# Designing a nanobody against a Pectobacterium PerC family regulator

The target is a PerC family transcriptional regulator from Pectobacterium.

Target sequence: MILDDIELAKELEEKQLWRRAARQWLTVMDRTKGTTERGLVATRRSICLSRARIVTQQYSGVRVMTAAGGILND

Starting nanobody, numbered sequentially: QVQLVESGGGLVQPGGSLRLSCAASGFTFTTSGLGWFRQDPGKEREFVAALSFILDMAAYADSVKGRFTISRDNAKNTLYLQMNNPKPEDTAVYYCARAKSYLGGPDPEDYDYWGQGTQVTVSS

Here is the predicted structure of the unmutated complex.
Amino acid sequence: MILDDIELAKELEEKQLWRRAARQWLTVMDRTKGTTERGLVATRRSICLSRARIVTQQYSGVRVMTAAGGILND
Amino acid sequence: QVQLVESGGGLVQPGGSLRLSCAASGFTFTTSGLGWFRQDPGKEREFVAALSFILDMAAYADSVKGRFTISRDNAKNTLYLQMNNPKPEDTAVYYCARAKSYLGGPDPEDYDYWGQGTQVTVSS
């Protein structure tokens, strides 16, 4: 059911599994009718993808900032 | 039984504000799509705004975007429409409606329950 698909997508978001949540929102959109309604789901997916990129950049930024200090203390 | 009861209508000055309420009962409020429509006599119902509760996301008609805000209070099972900067063309009977699906959209045929309406009159 579409409600189960939506609840799974939200659960993935709560666990901060942003790329998996985005894939699950695609499943929701495939079962969603109406241009406006599909647009809402697409927006929700886009937010997940944006958050996934921010998390990746934060990890890279942390490593870069450590490297920018000249000495890696891992 | 599903019931939707609008309130809060009345006379408002242009540039003022008014908040409409829709008390809902007889269904699971927190997983619903609910919407506001408006109608002049002899015309079809016009979409104003909808809230898809499961997504916590709203859609607005272009004519009200930036002026009206749809919101909810889950504890009171109540949907709201905050009408800021109303214009004379916003004069209408406002209806609360429940979507057939979990998502609210602009097509009135996708709604299966309707309130009795509340009159909003924006003076010229």
């Amino acid at each position: 059911m579409i409600l189960d698909d939506i609840e799974l997508a939200k659960e993935l978001e709560e666990k901060q599994l942003w790329r998996r949540a985005a894939r699950q929102w695609l499943t929701v959109m495939d079962r969603t009718k109406g241009t406006t309604e599909r647009g809402l789901v697409a927006t929700r997916r886009s937010i997940c993808l944006s958050r996934a990129r921010i998390v990746t950049q934060q990890y890279s930024g942390v490593r870069v900032m450590t490297a920018a200090g000249g000495i890696l203390n891992d | 039984q599903v019931q939707l009861v609008e309130s809060g209508g009345g006379l408002v000055q242009p540039g003022g504000s008014l908040r409409l309420s829709c008390a809902a009962s007889g269904f699971t409020f927190t997983t619903s799509g609910l919407g506001w429509f408006r109608q002049d006599p002899g015309k079809e119902r016009e979409f104003v705004a909808a809230l898809s509760f499961i997504l916590d996301m709203a859609a607005y008609a272009d004519s009200v975007k930036g002026r009206f805000t749809i919101s909810r209070d889950n504890a009171k099972n109540t949907l709201y429409l905050q009408m800021n900067n109303p214009k004379p063309e916003d004069t209408a009977v406002y209806y609360c409606a429940r979507a057939k699906s979990y998502l609210g959209g602009p097509d009135p045929e996708d709604y299966d329950y309707w309130g009795q309406g509340t009159q909003v009159t924006v003076s010229s």

Every structure and effect described here is predicted, and none rests on a binding measurement.

## Design 1

With the starting nanobody as the reference, what do L55V and A58P in CDR2 and L103I in CDR3 do?

Prediction: Together they are disfavored by the calculation. Both leucines become beta-branched residues, and proline restricts the backbone. Neither nanobody can be placed reliably on the target, however, so contacts cannot explain the difference.

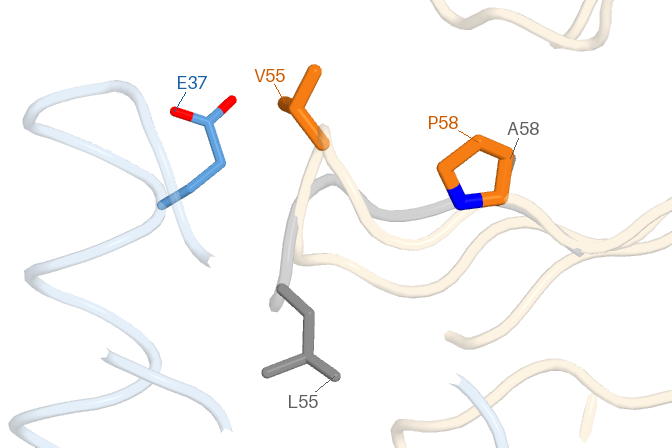
L55V and A58P near target E37, with the reference overlaid on the new pose; old side chains are gray, new ones orange and target residues blue. These views use one predicted model apiece and draw its polar contacts as dashes; the text follows the consensus of the predictions, so the two can differ.

## Design 2

What happens when CDR3 takes the replacements G104F and P106K?

Prediction: This design is less likely to bind, by the model. The loop gains an aromatic ring and a positive charge, but its position on the target is uncertain before and after, leaving the cause open.

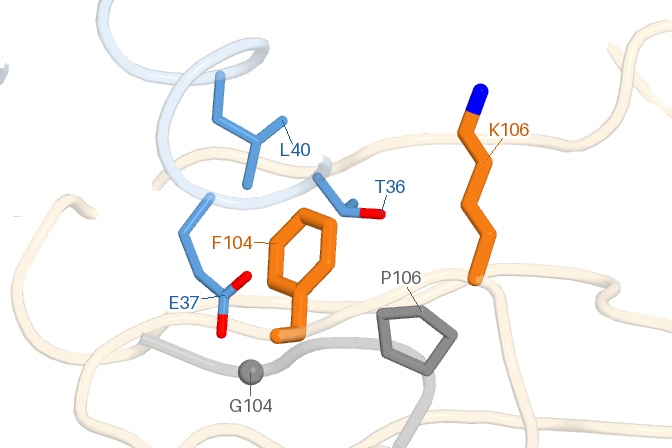
G104F and P106K with target T36, E37 and L40.

## Design 3

How does the nanobody respond to L55Y in CDR2, with Y102I and L103T in CDR3?

Prediction: Predicted affinity falls. Position 55 becomes aromatic, 102 aliphatic and 103 more polar. No dependable interface emerges to explain the loss, and the starting nanobody remains the reference.

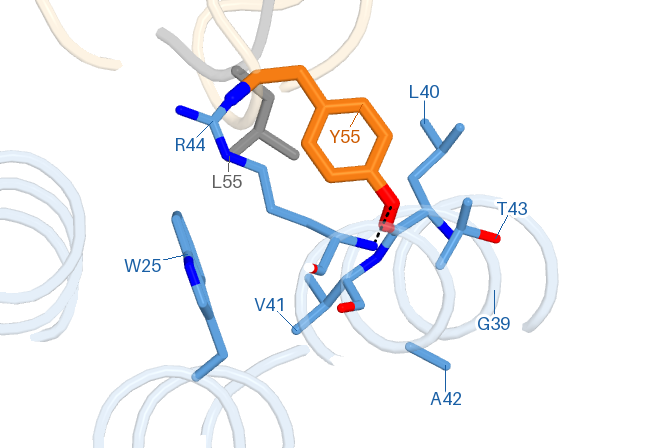
L55Y with target residues including W25, L40 and R44.

## Design 4

Does pairing L55M in CDR2 with Y102E in CDR3 make a difference?

Prediction: The pair is predicted to destabilize the complex. Methionine keeps position 55 hydrophobic, while glutamate puts a charge at 102. The binding geometry is still unresolved, so neither can be tied to a contact.

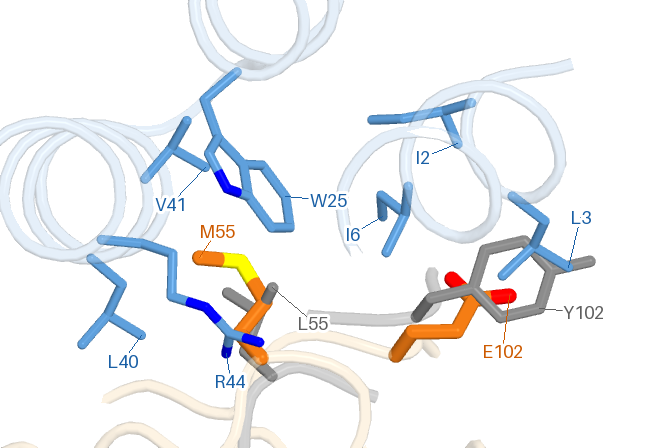
L55M and Y102E with target residues including L3, I6, W25 and R44.

## Design 5

What follows from one replacement in each loop: G33A in CDR1, D56N in CDR2 and Y102V in CDR3?

Prediction: Predicted affinity rises sharply, and this design becomes the reference. A well-defined complex now appears, in which nanobody V102 brushes target I2, L3 and I6. Nanobody A33 and N56 make no lasting contact with the target.

A compact hydrophobic valine may suit that helical patch better than tyrosine. Alanine could also steady CDR1, and asparagine removes a negative charge facing an acid-rich protein. These are inferences, and the gain belongs to all three together.

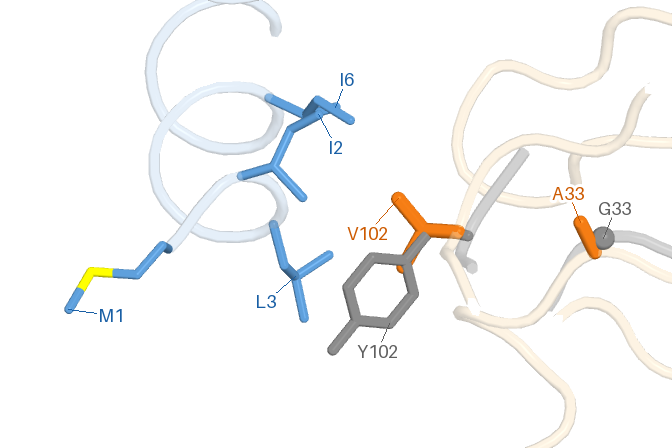
Y102V and G33A with target M1, I2, L3 and I6.

## Design 6

On this reference, what is the effect of L55I in CDR2 and G104W in CDR3?

Prediction: The calculation strongly disfavors them. In the reference, nanobody L55 rests against target W25 and forms a backbone hydrogen bond to target R44, while nanobody G104 grazes target E37 and L40. The variant has no reliable placement. Isoleucine's branching may disturb the fit at 55, or tryptophan may be too large at 104.

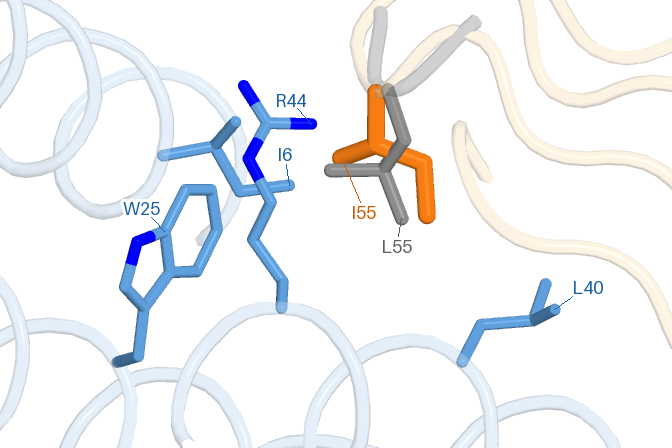
L55I, overlaid on the reference pose, with target I6, W25, L40 and R44.

## Design 7

What if CDR3 carries V102Y, L103F and P108E?

Prediction: The complex is predicted to be greatly destabilized, and its geometry becomes uncertain. In the reference, nanobody V102 lightly meets target I2, L3 and I6, nanobody L103 lies against target T32 and E37, and P108 has no consistent partner. Adjacent aromatic rings may crowd this surface, or the new glutamate may be repelled by target acids. Restoring tyrosine is not tested alone, so its share is unknown.

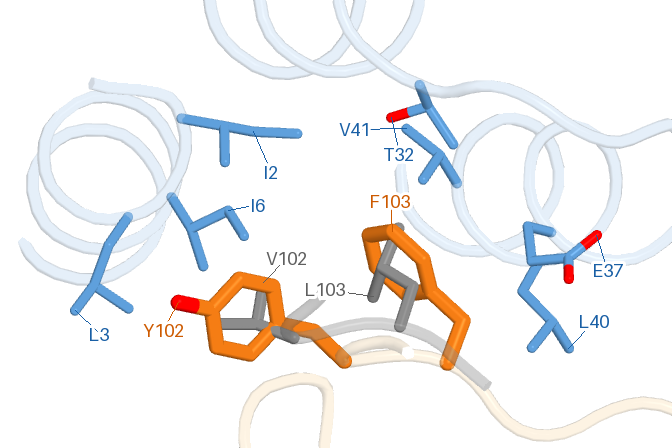
L103F and V102Y with target residues including L3, I6, T32 and E37.

## Design 8

What does T30S in CDR1 do alongside G104F and P106K in CDR3?

Prediction: The combination is predicted to stabilize the complex and becomes the reference. Where glycine only skimmed target E37 and L40, nanobody F104 settles against target T36 and L40. K106 keeps proline's contact with target T36, and position 30 still has no regular partner. Nanobody L103 loses its contact with target T32.

The ring plausibly covers surface that glycine left bare. Yet the same CDR3 pair is disfavored in design 2, so any benefit appears to depend on the replacements from design 5, on T30S, or on both.

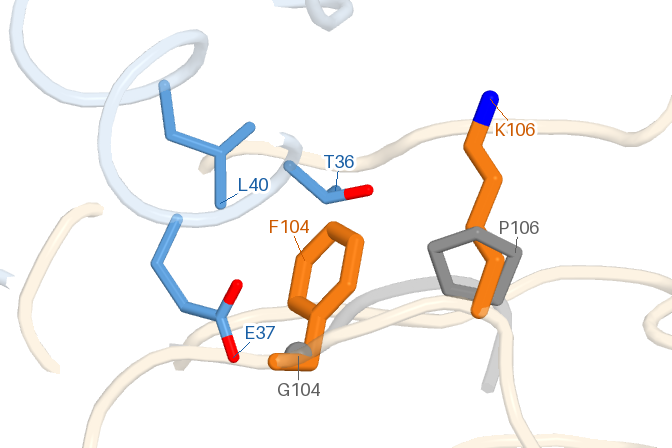
G104F and P106K with target T36, E37 and L40, the earlier nanobody overlaid on the new pose.

## Design 9

How do L55Q, M57W and A58M, all in CDR2, compare with the reference?

Prediction: By the model, this design is far less likely to bind. Reference L55 lies against target W25, M57 nestles among target L40, T43 and R44, and A58 makes no persistent contact. No trustworthy arrangement survives the replacements. Polar glutamine may be a poor partner for the target's tryptophan, and a rigid indole may not fit where flexible methionine does.

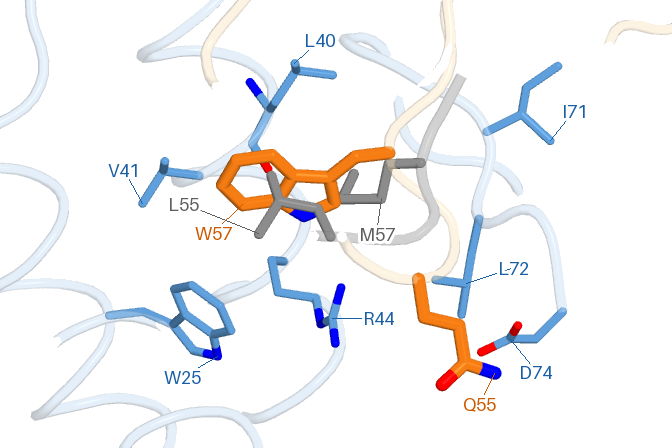
M57W and L55Q, overlaid on the reference pose, with target residues including W25, L40, R44 and I71.

## Design 10

What comes of T31V in CDR1, L55W in CDR2 and F104L in CDR3?

Prediction: Predicted affinity drops steeply. Each replacement alters a reference contact: nanobody T31 with target L3, L55 with target W25 and R44, and F104 with target T36 and L40. The variant cannot be positioned with confidence. All three new side chains are hydrophobic, which suggests that shape matters here as well as hydrophobicity.

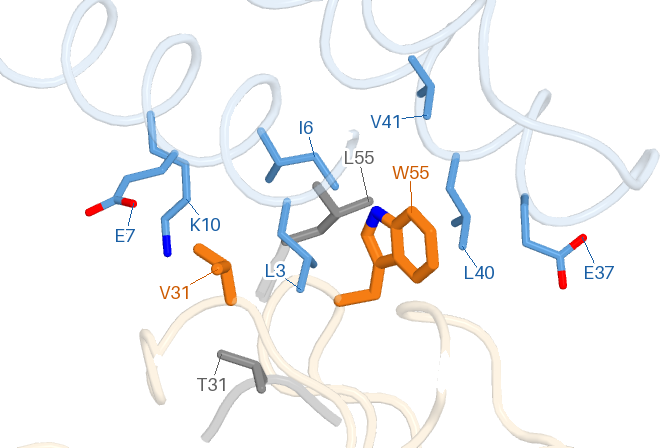
L55W and T31V with target residues including L3, I6, K10 and L40.

## Design 11

Where do L51M in CDR2, and V102Q and G105N in CDR3, leave the design?

Prediction: It is heavily disfavored by the calculation, with no settled binding mode. In the reference, nanobody L51 has no stable partner, V102 lightly touches target L3 and I6, and G105 hydrogen-bonds through its backbone to target E37. Glutamine may be too polar for the hydrophobic patch, and a side chain at 105 may disturb a backbone shape that glycine permits.

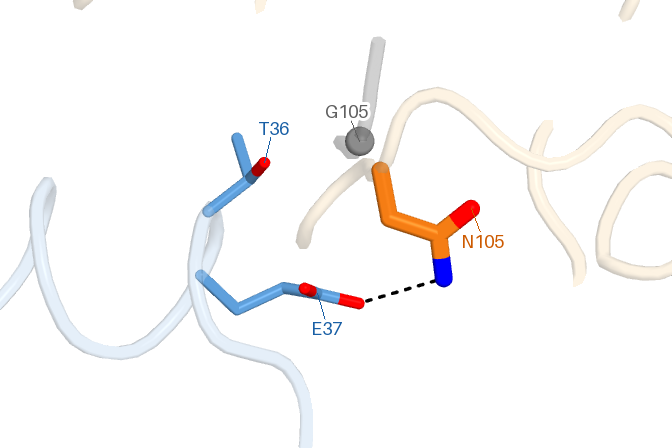
G105N with target T36 and E37.

## Design 12

What should we expect from N56R and A59P in CDR2, with L103I in CDR3?

Prediction: A large destabilization of the complex is predicted, and the interface is no longer well defined. Of these positions, only nanobody L103 consistently meets the target in the reference, at E37. Isoleucine could spoil that fit, although arginine or proline could also distort CDR2.

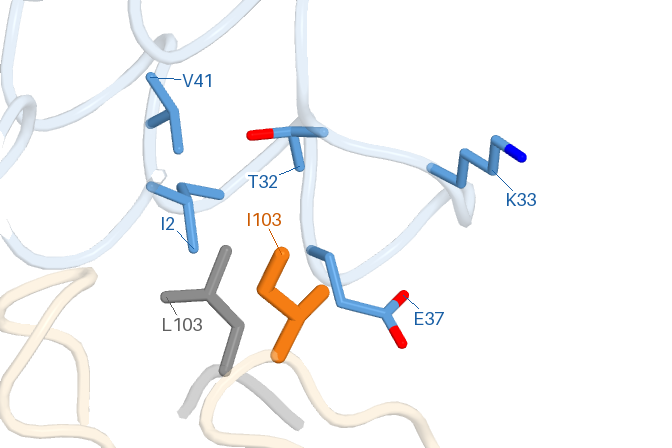
L103I, overlaid on the reference pose, with target residues including T32, E37 and V41.

## Design 13

And if L103I is combined with N56L and A59S instead?

Prediction: Predicted affinity again falls a long way. The reference contact between nanobody L103 and target E37 gives way to an uncertain placement. The shared isoleucine is a suspect, but both designs also replace N56 and A59, which could shape CDR2 without steadily touching the target.

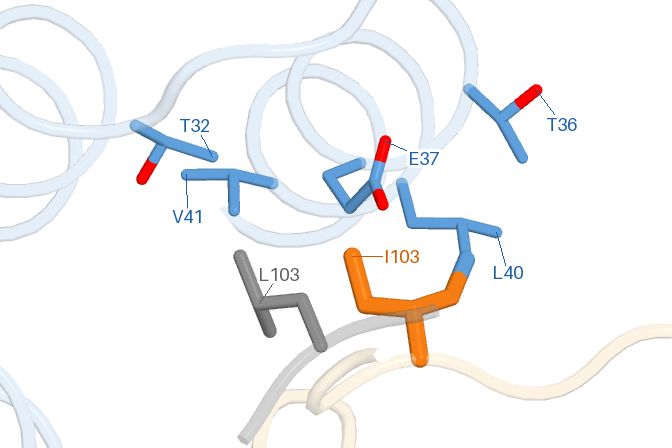
L103I with target T32, T36, E37, L40 and V41.

## Design 14

How do T31R in CDR1, N56D in CDR2 and G105S in CDR3 fare?

Prediction: The model makes binding much less likely and finds no dependable orientation. Long, charged arginine replaces the threonine that sits against target L3. Serine replaces the glycine whose backbone bonds to target E37, and aspartate restores a negative charge at 56, a position with no regular contact in the reference. Any of these could contribute.

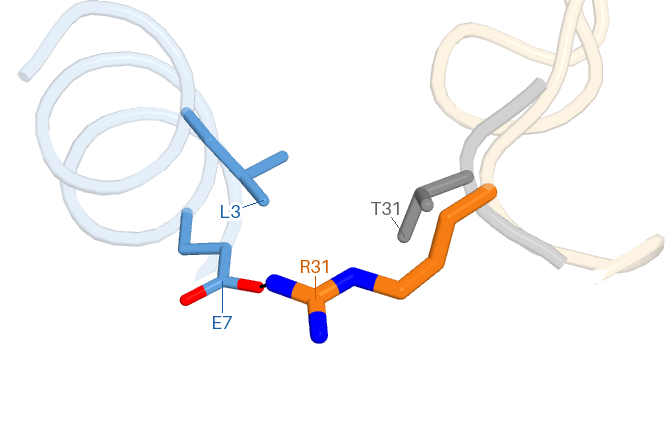
T31R with target L3 and E7.

## Design 15

What is the effect of I54A and L55I in CDR2, together with G105R in CDR3?

Prediction: These replacements are predicted to destabilize the complex severely, leaving its structure in doubt. Reference I54 lies against target L3 and I6, with a backbone hydrogen bond to target K10, and alanine would give up much of that hydrophobic surface. L55 and G105 also make backbone bonds, to target R44 and E37. Arginine might seem suited to that glutamate, but any attraction does not rescue this combination.

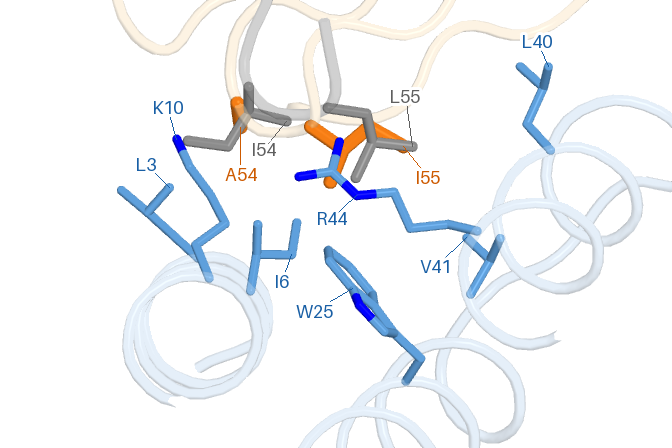
L55I and I54A with target residues including L3, I6, K10, W25 and R44.

## Design 16

What do F53L and A58S do in CDR2?

Prediction: Predicted affinity rises, and this design becomes the reference. Where alanine had no steady partner, nanobody S58 makes a backbone-to-backbone hydrogen bond with target I71 and another hydrogen bond to target N73. Nanobody L103 also regains target T32.

A small polar residue plausibly helps CDR2 pair with this loop near the target's C-terminus. Position 53 has no lasting target contact before or after, but F53L may act indirectly, so serine cannot take sole credit.

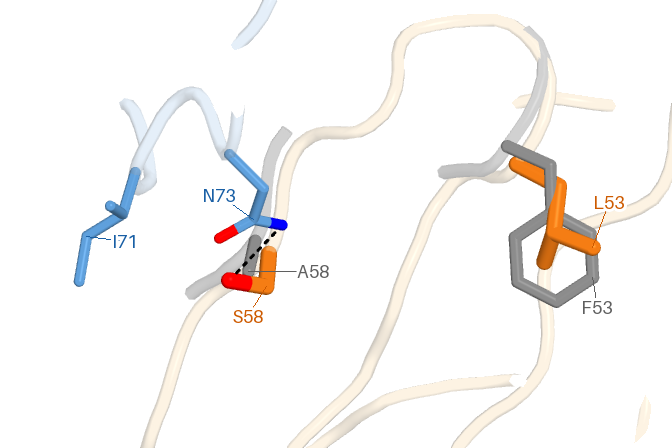
A58S and F53L with target I71 and N73.

## What the target wants from a binder

Design 16 is the best overall, strongly favored over the start and with a confidently modelled interface. It carries T30S, G33A, F53L, D56N, A58S, Y102V, G104F and P106K.

Final nanobody: QVQLVESGGGLVQPGGSLRLSCAASGFTFSTSALGWFRQDPGKEREFVAALSLILNMSAYADSVKGRFTISRDNAKNTLYLQMNNPKPEDTAVYYCARAKSVLFGKDPEDYDYWGQGTQVTVSS

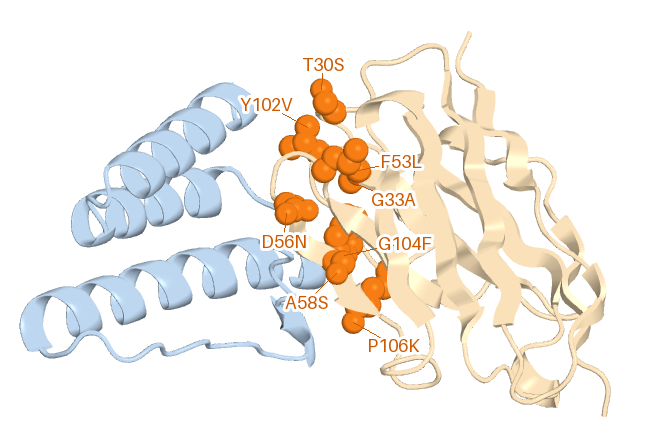
The final complex, with the target pale blue, the nanobody pale orange and side chains that differ from the start as orange spheres.

In CDR2, the predictions favor hydrophobic side chains at 54, 55 and 57. I54 meets target I6 and L55 meets target W25, while their backbones bond to target K10 and R44, respectively. M57 reaches target L40, T43, R44, I71 and L72. Small, neutral polar residues suit the target's terminal loop: nanobody N56 pairs backbones with target N73, and S58 with target I71, which framework Y60 also contacts.

In CDR3, they favor compact V102 against target L3, L103 against target T32, E37 and L40, and aromatic F104 against target T36 and L40. G105 supplies the backbone bond to target E37, and K106 leans on target T36. Nanobody D110 sits near target E37, a possible repulsion that no design tests.

The calculation disfavors every design that replaces nanobody L55, L103 or G105, and those that shrink I54, enlarge M57 or make 102 polar. Because replacements always come in groups, these are cautions about combinations. The predictions favor preserving the hydrophobic fit and backbone hydrogen bonds, and judging each replacement in the sequence that carries it.